# A minibinder against ribosomal protein bL21

The target is large ribosomal subunit protein bL21 from a Candidatus Saccharibacteria bacterium.

Target sequence: MKKAVIVSGGVQHLVAEGDVIEVNFVGDKKTIDFTPIMIVDGKESVLESKKLEAVRVSAKVLEQLQGDKVVALRYKAKKRVHTKRGHRQKLTKLQVTSIK

Starting binder: HDEEEEEESEEKIKKTIKSLYKIVEQMFVTVDDGDLSPKQIRQMLKRVRRLIKIVRKMLKKVGDDNKEIVKALKKLIAVLKLLERLLEKQAQ

The two are predicted to dock like this:
Amino acid sequence: MKKAVIVSGGVQHLVAEGDVIEVNFVGDKKTIDFTPIMIVDGKESVLESKKLEAVRVSAKVLEQLQGDKVVALRYKAKKRVHTKRGHRQKLTKLQVTSIK
Amino acid sequence: HDEEEEEESEEKIKKTIKSLYKIVEQMFVTVDDGDLSPKQIRQMLKRVRRLIKIVRKMLKKVGDDNKEIVKALKKLIAVLKLLERLLEKQAQ
């Protein structure tokens, strides 16, 4: 089964056709195309950019999500203060429709 | 005059990158096939981590002198880190 490595929001994902993944918010798009950085296809894999120039990973947006908070909890050297700061990440749920 | 020496060093780095590409390509095929024993997963994870260190050292050495080489080295690190995460998940 052909798989591809795509990058969205600085994060790498290994995906196959039909896979559902969550990525950082990509705007109000309904479909997204990626140029993969690697293809893995049975006994072969391709990392060379020249061989990948014509390859596209297409995905459709299933929904926009608000993910779990990303929290870094630290005890401060300022003594008595424990501060929790977090922001909900906006995420986009994608389904890979083709790798060709 | 250093132009000839600099070109030879750049060519050696490019050849090393091509070799690393082939190694990483084979590693992905092996991991994607999914027939690794727990021992083989641990051995592969050690190799991946060693390769990450090697590529990071190469990236520091090259600096910003050749953008194509830097881009290729950064790509190697990206796919090796993905491979590391996949293997770590399999090792659980």

All structures and binding outcomes described here are computed, and none has been measured.

## The faces of helices 1 and 3

The first variant makes three swaps in the binder's helix 1: K18H, E25L and D32Y. In the starting design, our template, Lys18 grazes target Glu48 and Asp32 forms a salt bridge with target Lys3. Glu25 lies along the target from Met38 and Ser45 to Val46 and Leu47, hydrogen-bonding to Ser45 and Leu47.

By the model, this variant is less likely to bind. His18 still grazes Glu48, Leu25 keeps only Met38 and Ser45, and Tyr32 rests on Lys3 and Leu14 without a charge to offer. The lost polar contacts may be responsible, but the swaps cannot be separated.

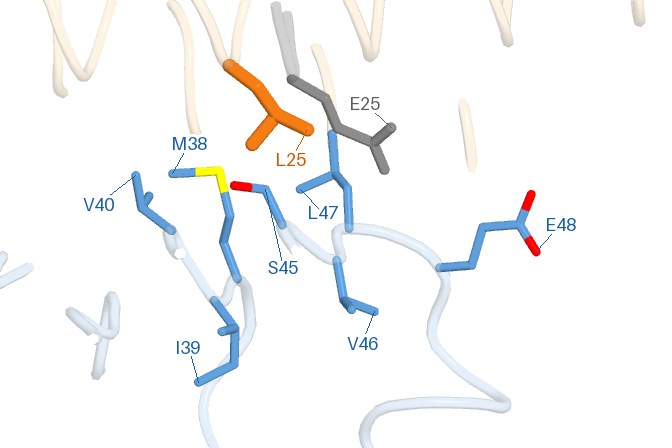
E25L near target Met38, Ser45 and Leu47, with the old side chain gray, the new one orange and target residues blue. In every panel, a dashed line is a polar contact in that particular model; a bond that most other predictions lack is treated as absent in the text.

Next come K18R, L76Y and L82M. Lys18 and Leu76 only brush the target, at Glu48 and Leu47 respectively, while Leu82 in helix 3 sits against its strand residues Val5, Gln12 and Leu14. Predicted binding becomes far less likely, and the model cannot place the binder with confidence. Leu82 has the most contact to lose, so I suspect that swap, although methionine is also hydrophobic.

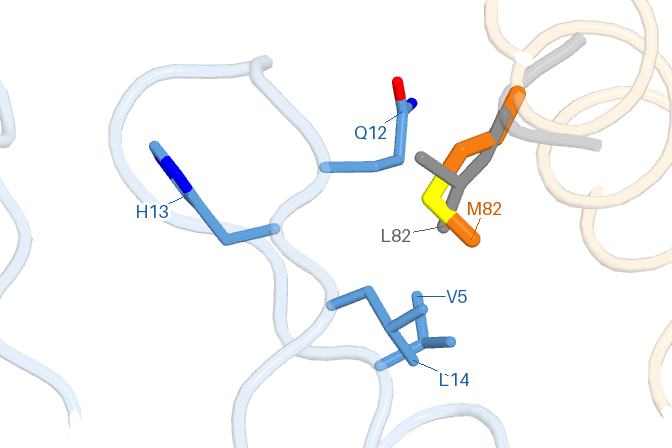
L82M beside target Val5, Gln12, His13 and Leu14.

V29D and K75W alter both helices. Val29 touches target Lys43 and Glu44. Lys75 lies against target Ile37 and Leu47, hydrogen-bonding to their backbones and to Ser49. The model finds this pair less likely to bind and gives no reliable pose. An indole could hardly reproduce lysine's bonds, and Asp29 might be repelled by Glu44, so either could contribute.

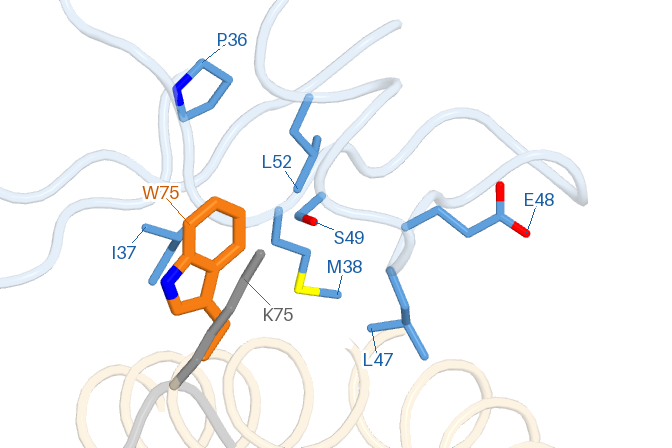
K75W with target Ile37, Leu47 and Ser49.

L76I and L82H change the binder leucines at the edge of target Leu47 and over target Val5, Gln12 and Leu14. The result is far less likely to bind, by the model, and its docking is uncertain. A polar ring probably suits the greasy Val5 and Leu14 poorly, though isoleucine's weaker helix preference could also matter.

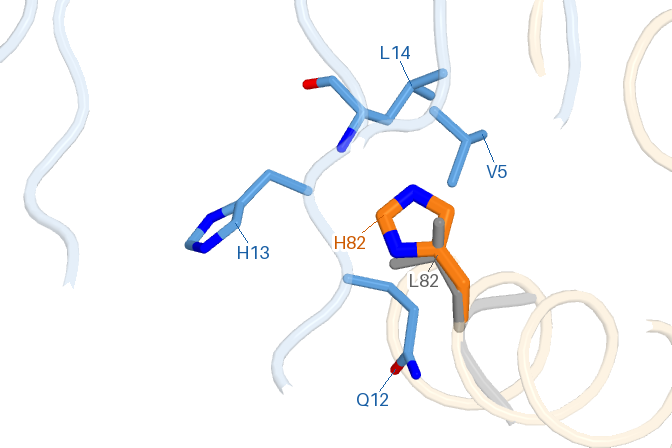
L82H near target Val5, Gln12 and Leu14, with the variant laid onto the earlier design's pose.

## The edges of the interface

D33N removes a charge from a helix 1 position with no steady target contact. The modelled chance of binding stays about the same. Asn33 is equally uninvolved, and although Leu82 picks up target His13, the template is kept.

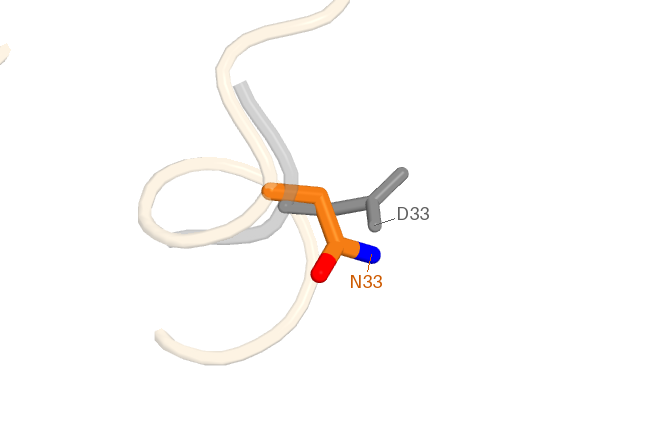
D33N, with the old binder laid onto the new pose and no target residue close enough to draw.

V24E, K75R and L76D surround target Leu47. Val24 skims it and target Met38, Leu76 just reaches it, and Lys75 bonds to its backbone as well as to target Ile37 and Ser49. This combination is less likely to bind in the model. Arg75 touches Ile37 but makes none of lysine's hydrogen bonds, Glu24 only skims Met38, and Asp76 loses steady contact. Positive charge alone seems unable to replace lysine's geometry, though the two new acids may also cost something.

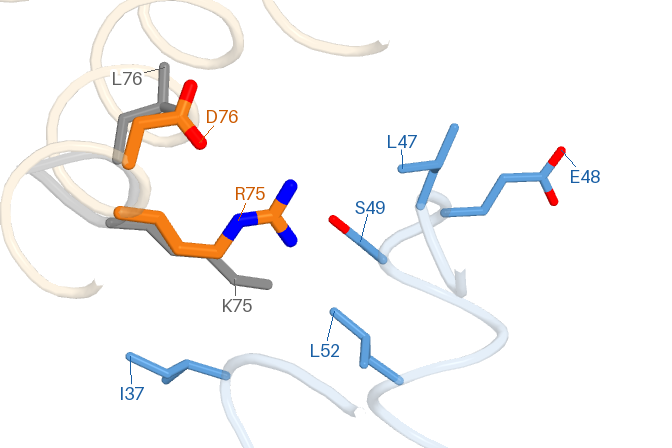
K75R and L76D near target Ile37, Leu47 and Ser49.

L76E tests that marginal contact with target Leu47 on its own. The model again makes binding less likely. Glu76 grazes Leu47 much as leucine does, so the contacts do not explain the drop. Leucine may help hold the binder's own helices together.

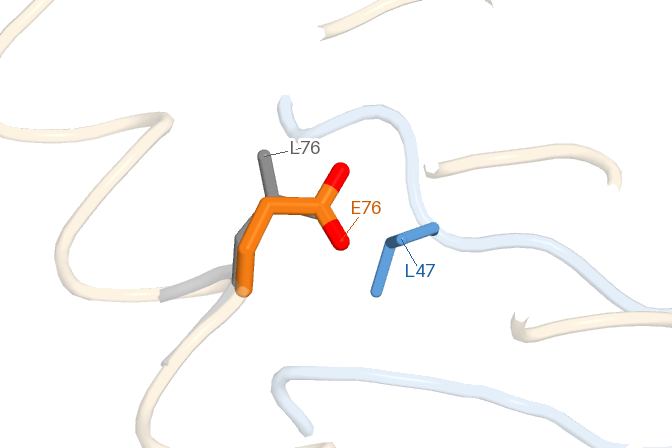
L76E next to target Leu47.

## Helix 1 and the target's Met38 surface

E25Y and L82V replace the binder glutamate that bonds to target Ser45 and Leu47, and the leucine covering target Val5, Gln12 and Leu14. By the model, binding is far less likely, and no dependable pose emerges. Valine may be too short to span that patch, or tyrosine too bulky for its site.

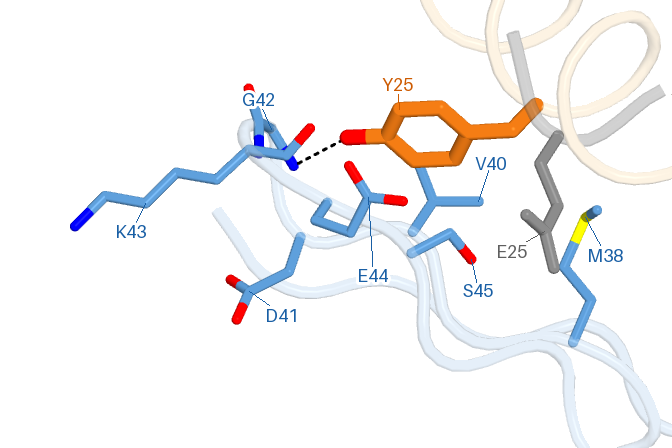
E25Y with target Met38, Val40 and Ser45.

Y21H, E25L and L82D change those same positions along with Tyr21, which leans on target Leu47 and Glu48. This variant too is far less likely to bind, by the model, which leaves its placement unresolved. Burying aspartate against Val5 and Leu14 should be costly. Every large drop so far includes a swap of Leu82, which implicates it without isolating it.

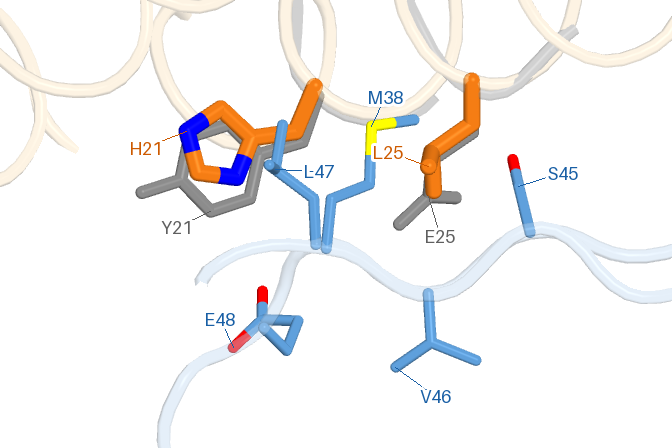
E25L and Y21H near target Met38, Ser45, Leu47 and Glu48, with the variant laid onto the earlier design's pose.

E3D shortens an acid near the binder's N-terminus that has no lasting contact with the target. The variant is about as likely to bind as the template, by the model. Asp3 also stays clear, as one would expect of a conservative swap away from the interface.

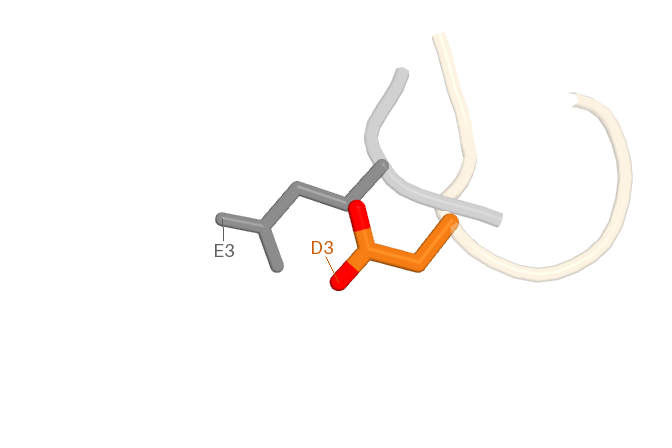
E3D, with no target residue near enough to be drawn.

Q26R and F28E sit close together in helix 1. Gln26 glances off target Ser45, while Phe28 rests on target Met38 and Val40. The model rates the variant less likely to bind. Arg26 makes no steady contact, and Glu28 still meets both hydrophobic residues. A carboxylate against that nonpolar surface is the more plausible culprit.

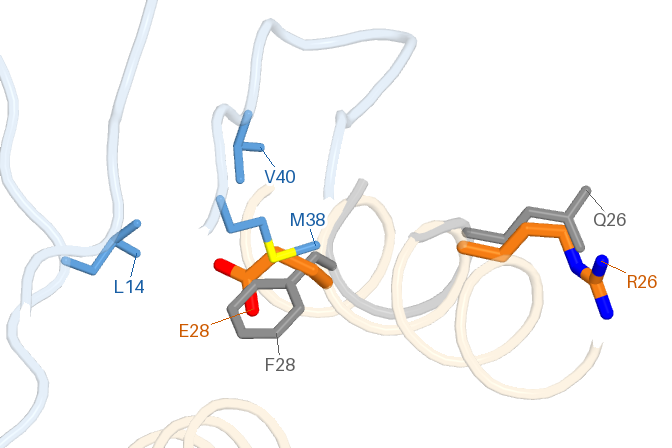
F28E and Q26R with target Leu14, Met38 and Val40.

V29I adds a single carbon to the valine that touches target Lys43 and Glu44. Even this leaves the binder less likely to bind, by the model. Ile29 only grazes target Gly42, and over in helix 3, Lys75 loses its hydrogen bond to target Ile37 and Arg85 its bond to target Gln12. The extra bulk may shift how the whole binder sits.

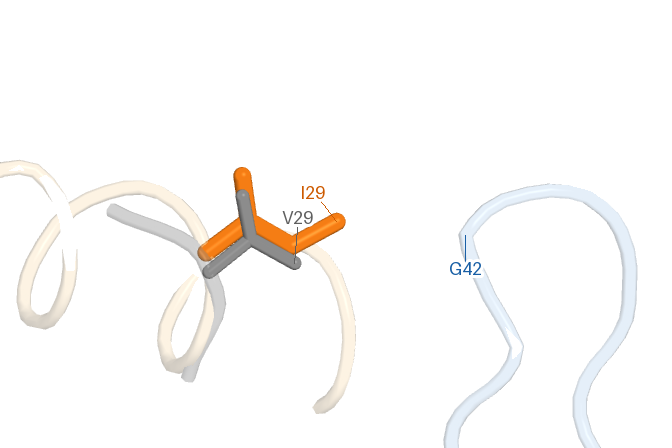
V29I beside target Gly42, with the old binder laid onto the new pose.

Y21M, M58L and A91M combine a swap at the tyrosine on target Leu47 and Glu48 with swaps at non-contacting positions in helices 2 and 3. The predicted likelihood of binding hardly moves. Met21 keeps Leu47 and gives up Glu48, while the other two remain off the target. The aromatic ring appears dispensable.

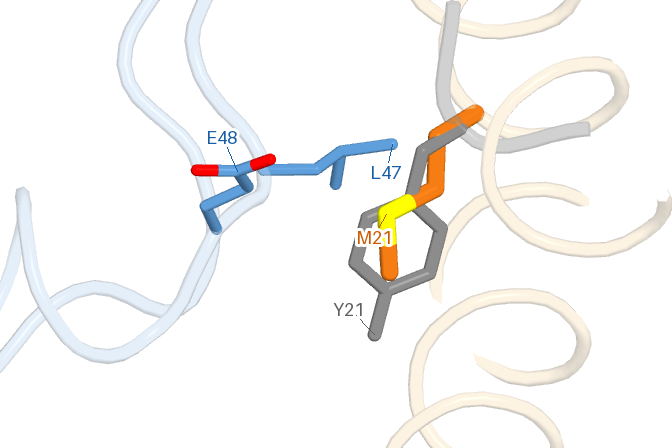
Y21M next to target Leu47 and Glu48.

F28M and I52L replace the binder's phenylalanine on target Met38 and Val40, and a helix 2 isoleucine with no steady target contact. By the model, this variant is far more likely to bind, and it becomes the template. Met28 touches the same residues, binder Val24 now settles against target Leu47, and Arg85 loses its bond to target Gln12. Flexible methionine may fit the patch better than a rigid ring. However, the binder's new Leu52 could be improving the helical bundle, so neither swap gets sole credit.

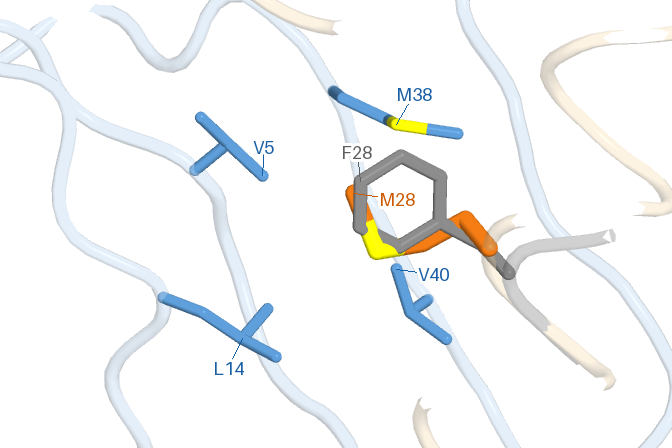
F28M with target Val5, Leu14, Met38 and Val40.

## Beside the target's Leu47 and Glu48

E25K reverses a charge in the new template, where Glu25 lies on target Met38, Ser45 and Leu47 and hydrogen-bonds to the latter two. The swap makes binding more likely, by the model, and is carried forward. Lys25 keeps the packing and the backbone hydrogen bond with Ser45, loses the bond to Leu47, and forms a salt bridge with target Glu48. Binder Val24 also slips off Leu47. Lysine probably works because its aliphatic stem covers the same surface while its charge complements the nearby acid.

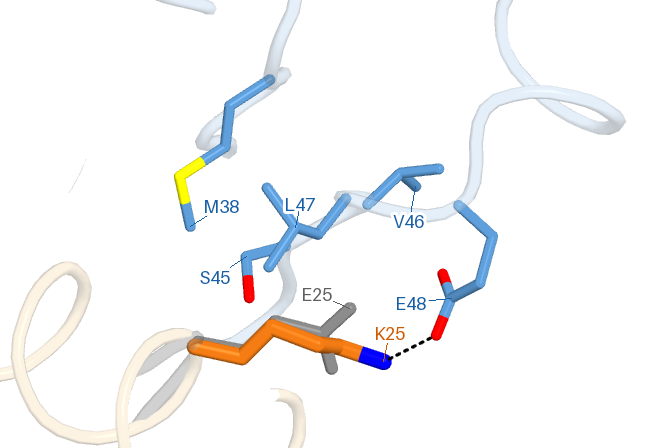
E25K among target Met38, Ser45, Leu47 and Glu48.

Y21R puts another positive charge nearby, replacing the tyrosine against target Leu47 and Glu48. The model sees binding as about equally likely, so the template stands. Arg21 touches Leu47 but forms no salt bridge, and Lys25 loses its bond to target Ser45. Being near an acid evidently does not guarantee an ion pair.

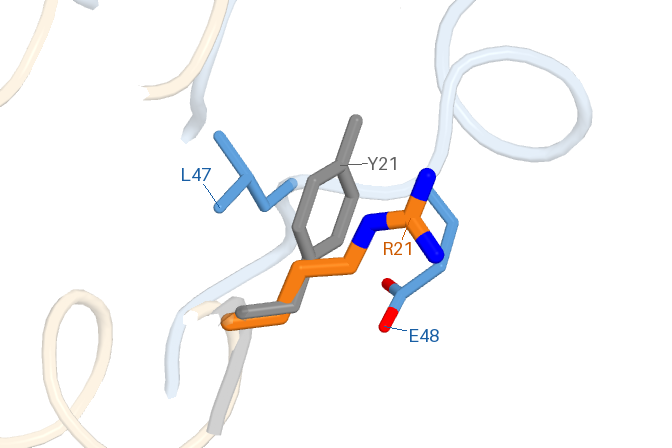
Y21R beside target Leu47 and Glu48.

Y21K, M44G and K89E revisit the tyrosine on target Leu47 and Glu48 and change binder positions in helices 2 and 3 that lack steady contacts. This variant is more likely to bind, by the model, and all three swaps enter the template. Lys21 touches only Leu47, as methionine and arginine do there, while Gly44 and Glu89 stay off the target. The contacts do not account for the gain, and any of the swaps could be responsible.

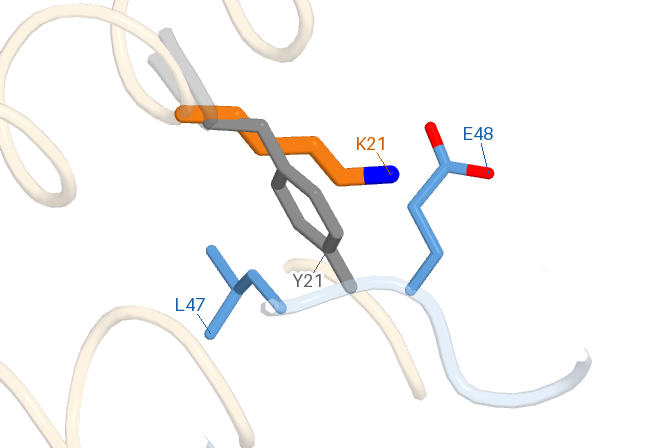
Y21K near target Leu47 and Glu48.

K25E, D32V and G63D restore the original acid at 25, remove the one at 32 and add one in a binder loop. In the template, Lys25 rests on target Met38, Ser45 and Leu47, Asp32 touches target Val40 and pairs with Lys3, and Gly63 has no steady contact.

The model judges the variant less likely to bind. Glu25 regains its hydrogen bonds, Lys21 pairs with target Glu48, and Asp63 stays off the target. Val32 adds target Leu14 but cannot form the Lys3 salt bridge, while Leu82 loses target His13 and Leu14. The result fits a preference for lysine at 25 and aspartate at 32, without separating them.

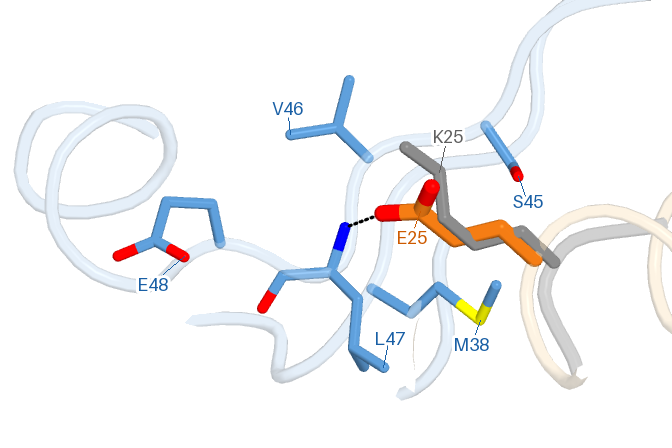
K25E with target Met38, Ser45, Leu47 and Glu48.

## The interface as a whole

The best design carries Y21K, E25K, F28M, M44G, I52L and K89E. By the model, it is far more likely to bind than the starting binder, and its interface is predicted with confidence.

Final binder: HDEEEEEESEEKIKKTIKSLKKIVKQMMVTVDDGDLSPKQIRQGLKRVRRLLKIVRKMLKKVGDDNKEIVKALKKLIAVLKLLERLLEEQAQ

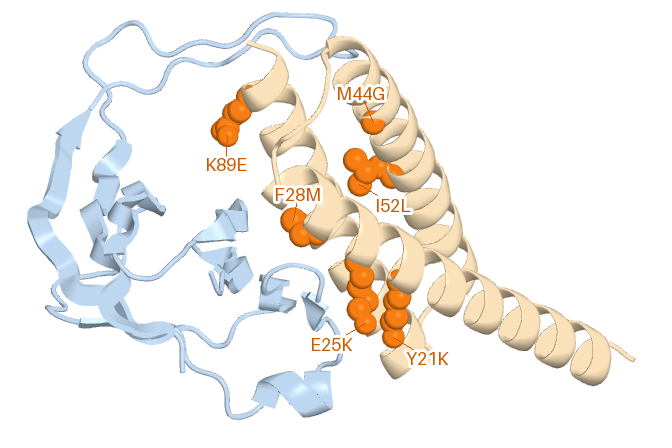
The final complex, with the target pale blue, the binder pale orange and side chains that differ from the start as orange spheres.

The predictions favor hydrophobic side chains of particular shape on the target's strands. These are leucine at binder position 82, over target Val5, Gln12, His13 and Leu14, and methionine at 28, on target Met38 and Val40, though Met28 is only seen together with I52L. Binder Ala78, Val79 and Leu86 complete this surface but are never varied.

Around it, they favor Lys75 for hydrogen bonds to target Ile37, Leu47 and Ser49, and Asp32 opposite target Lys3, both judged from combined swaps. Lysine beats glutamate at 25 in a direct comparison, although its salt bridge to target Glu48 is absent from the final model. Position 21 accepts several long side chains against target Leu47.

The predictions argue against replacing Leu82, enlarging Val29, or putting an acid at 28 or 76. Leu76 is worth keeping even though it hardly reaches the target.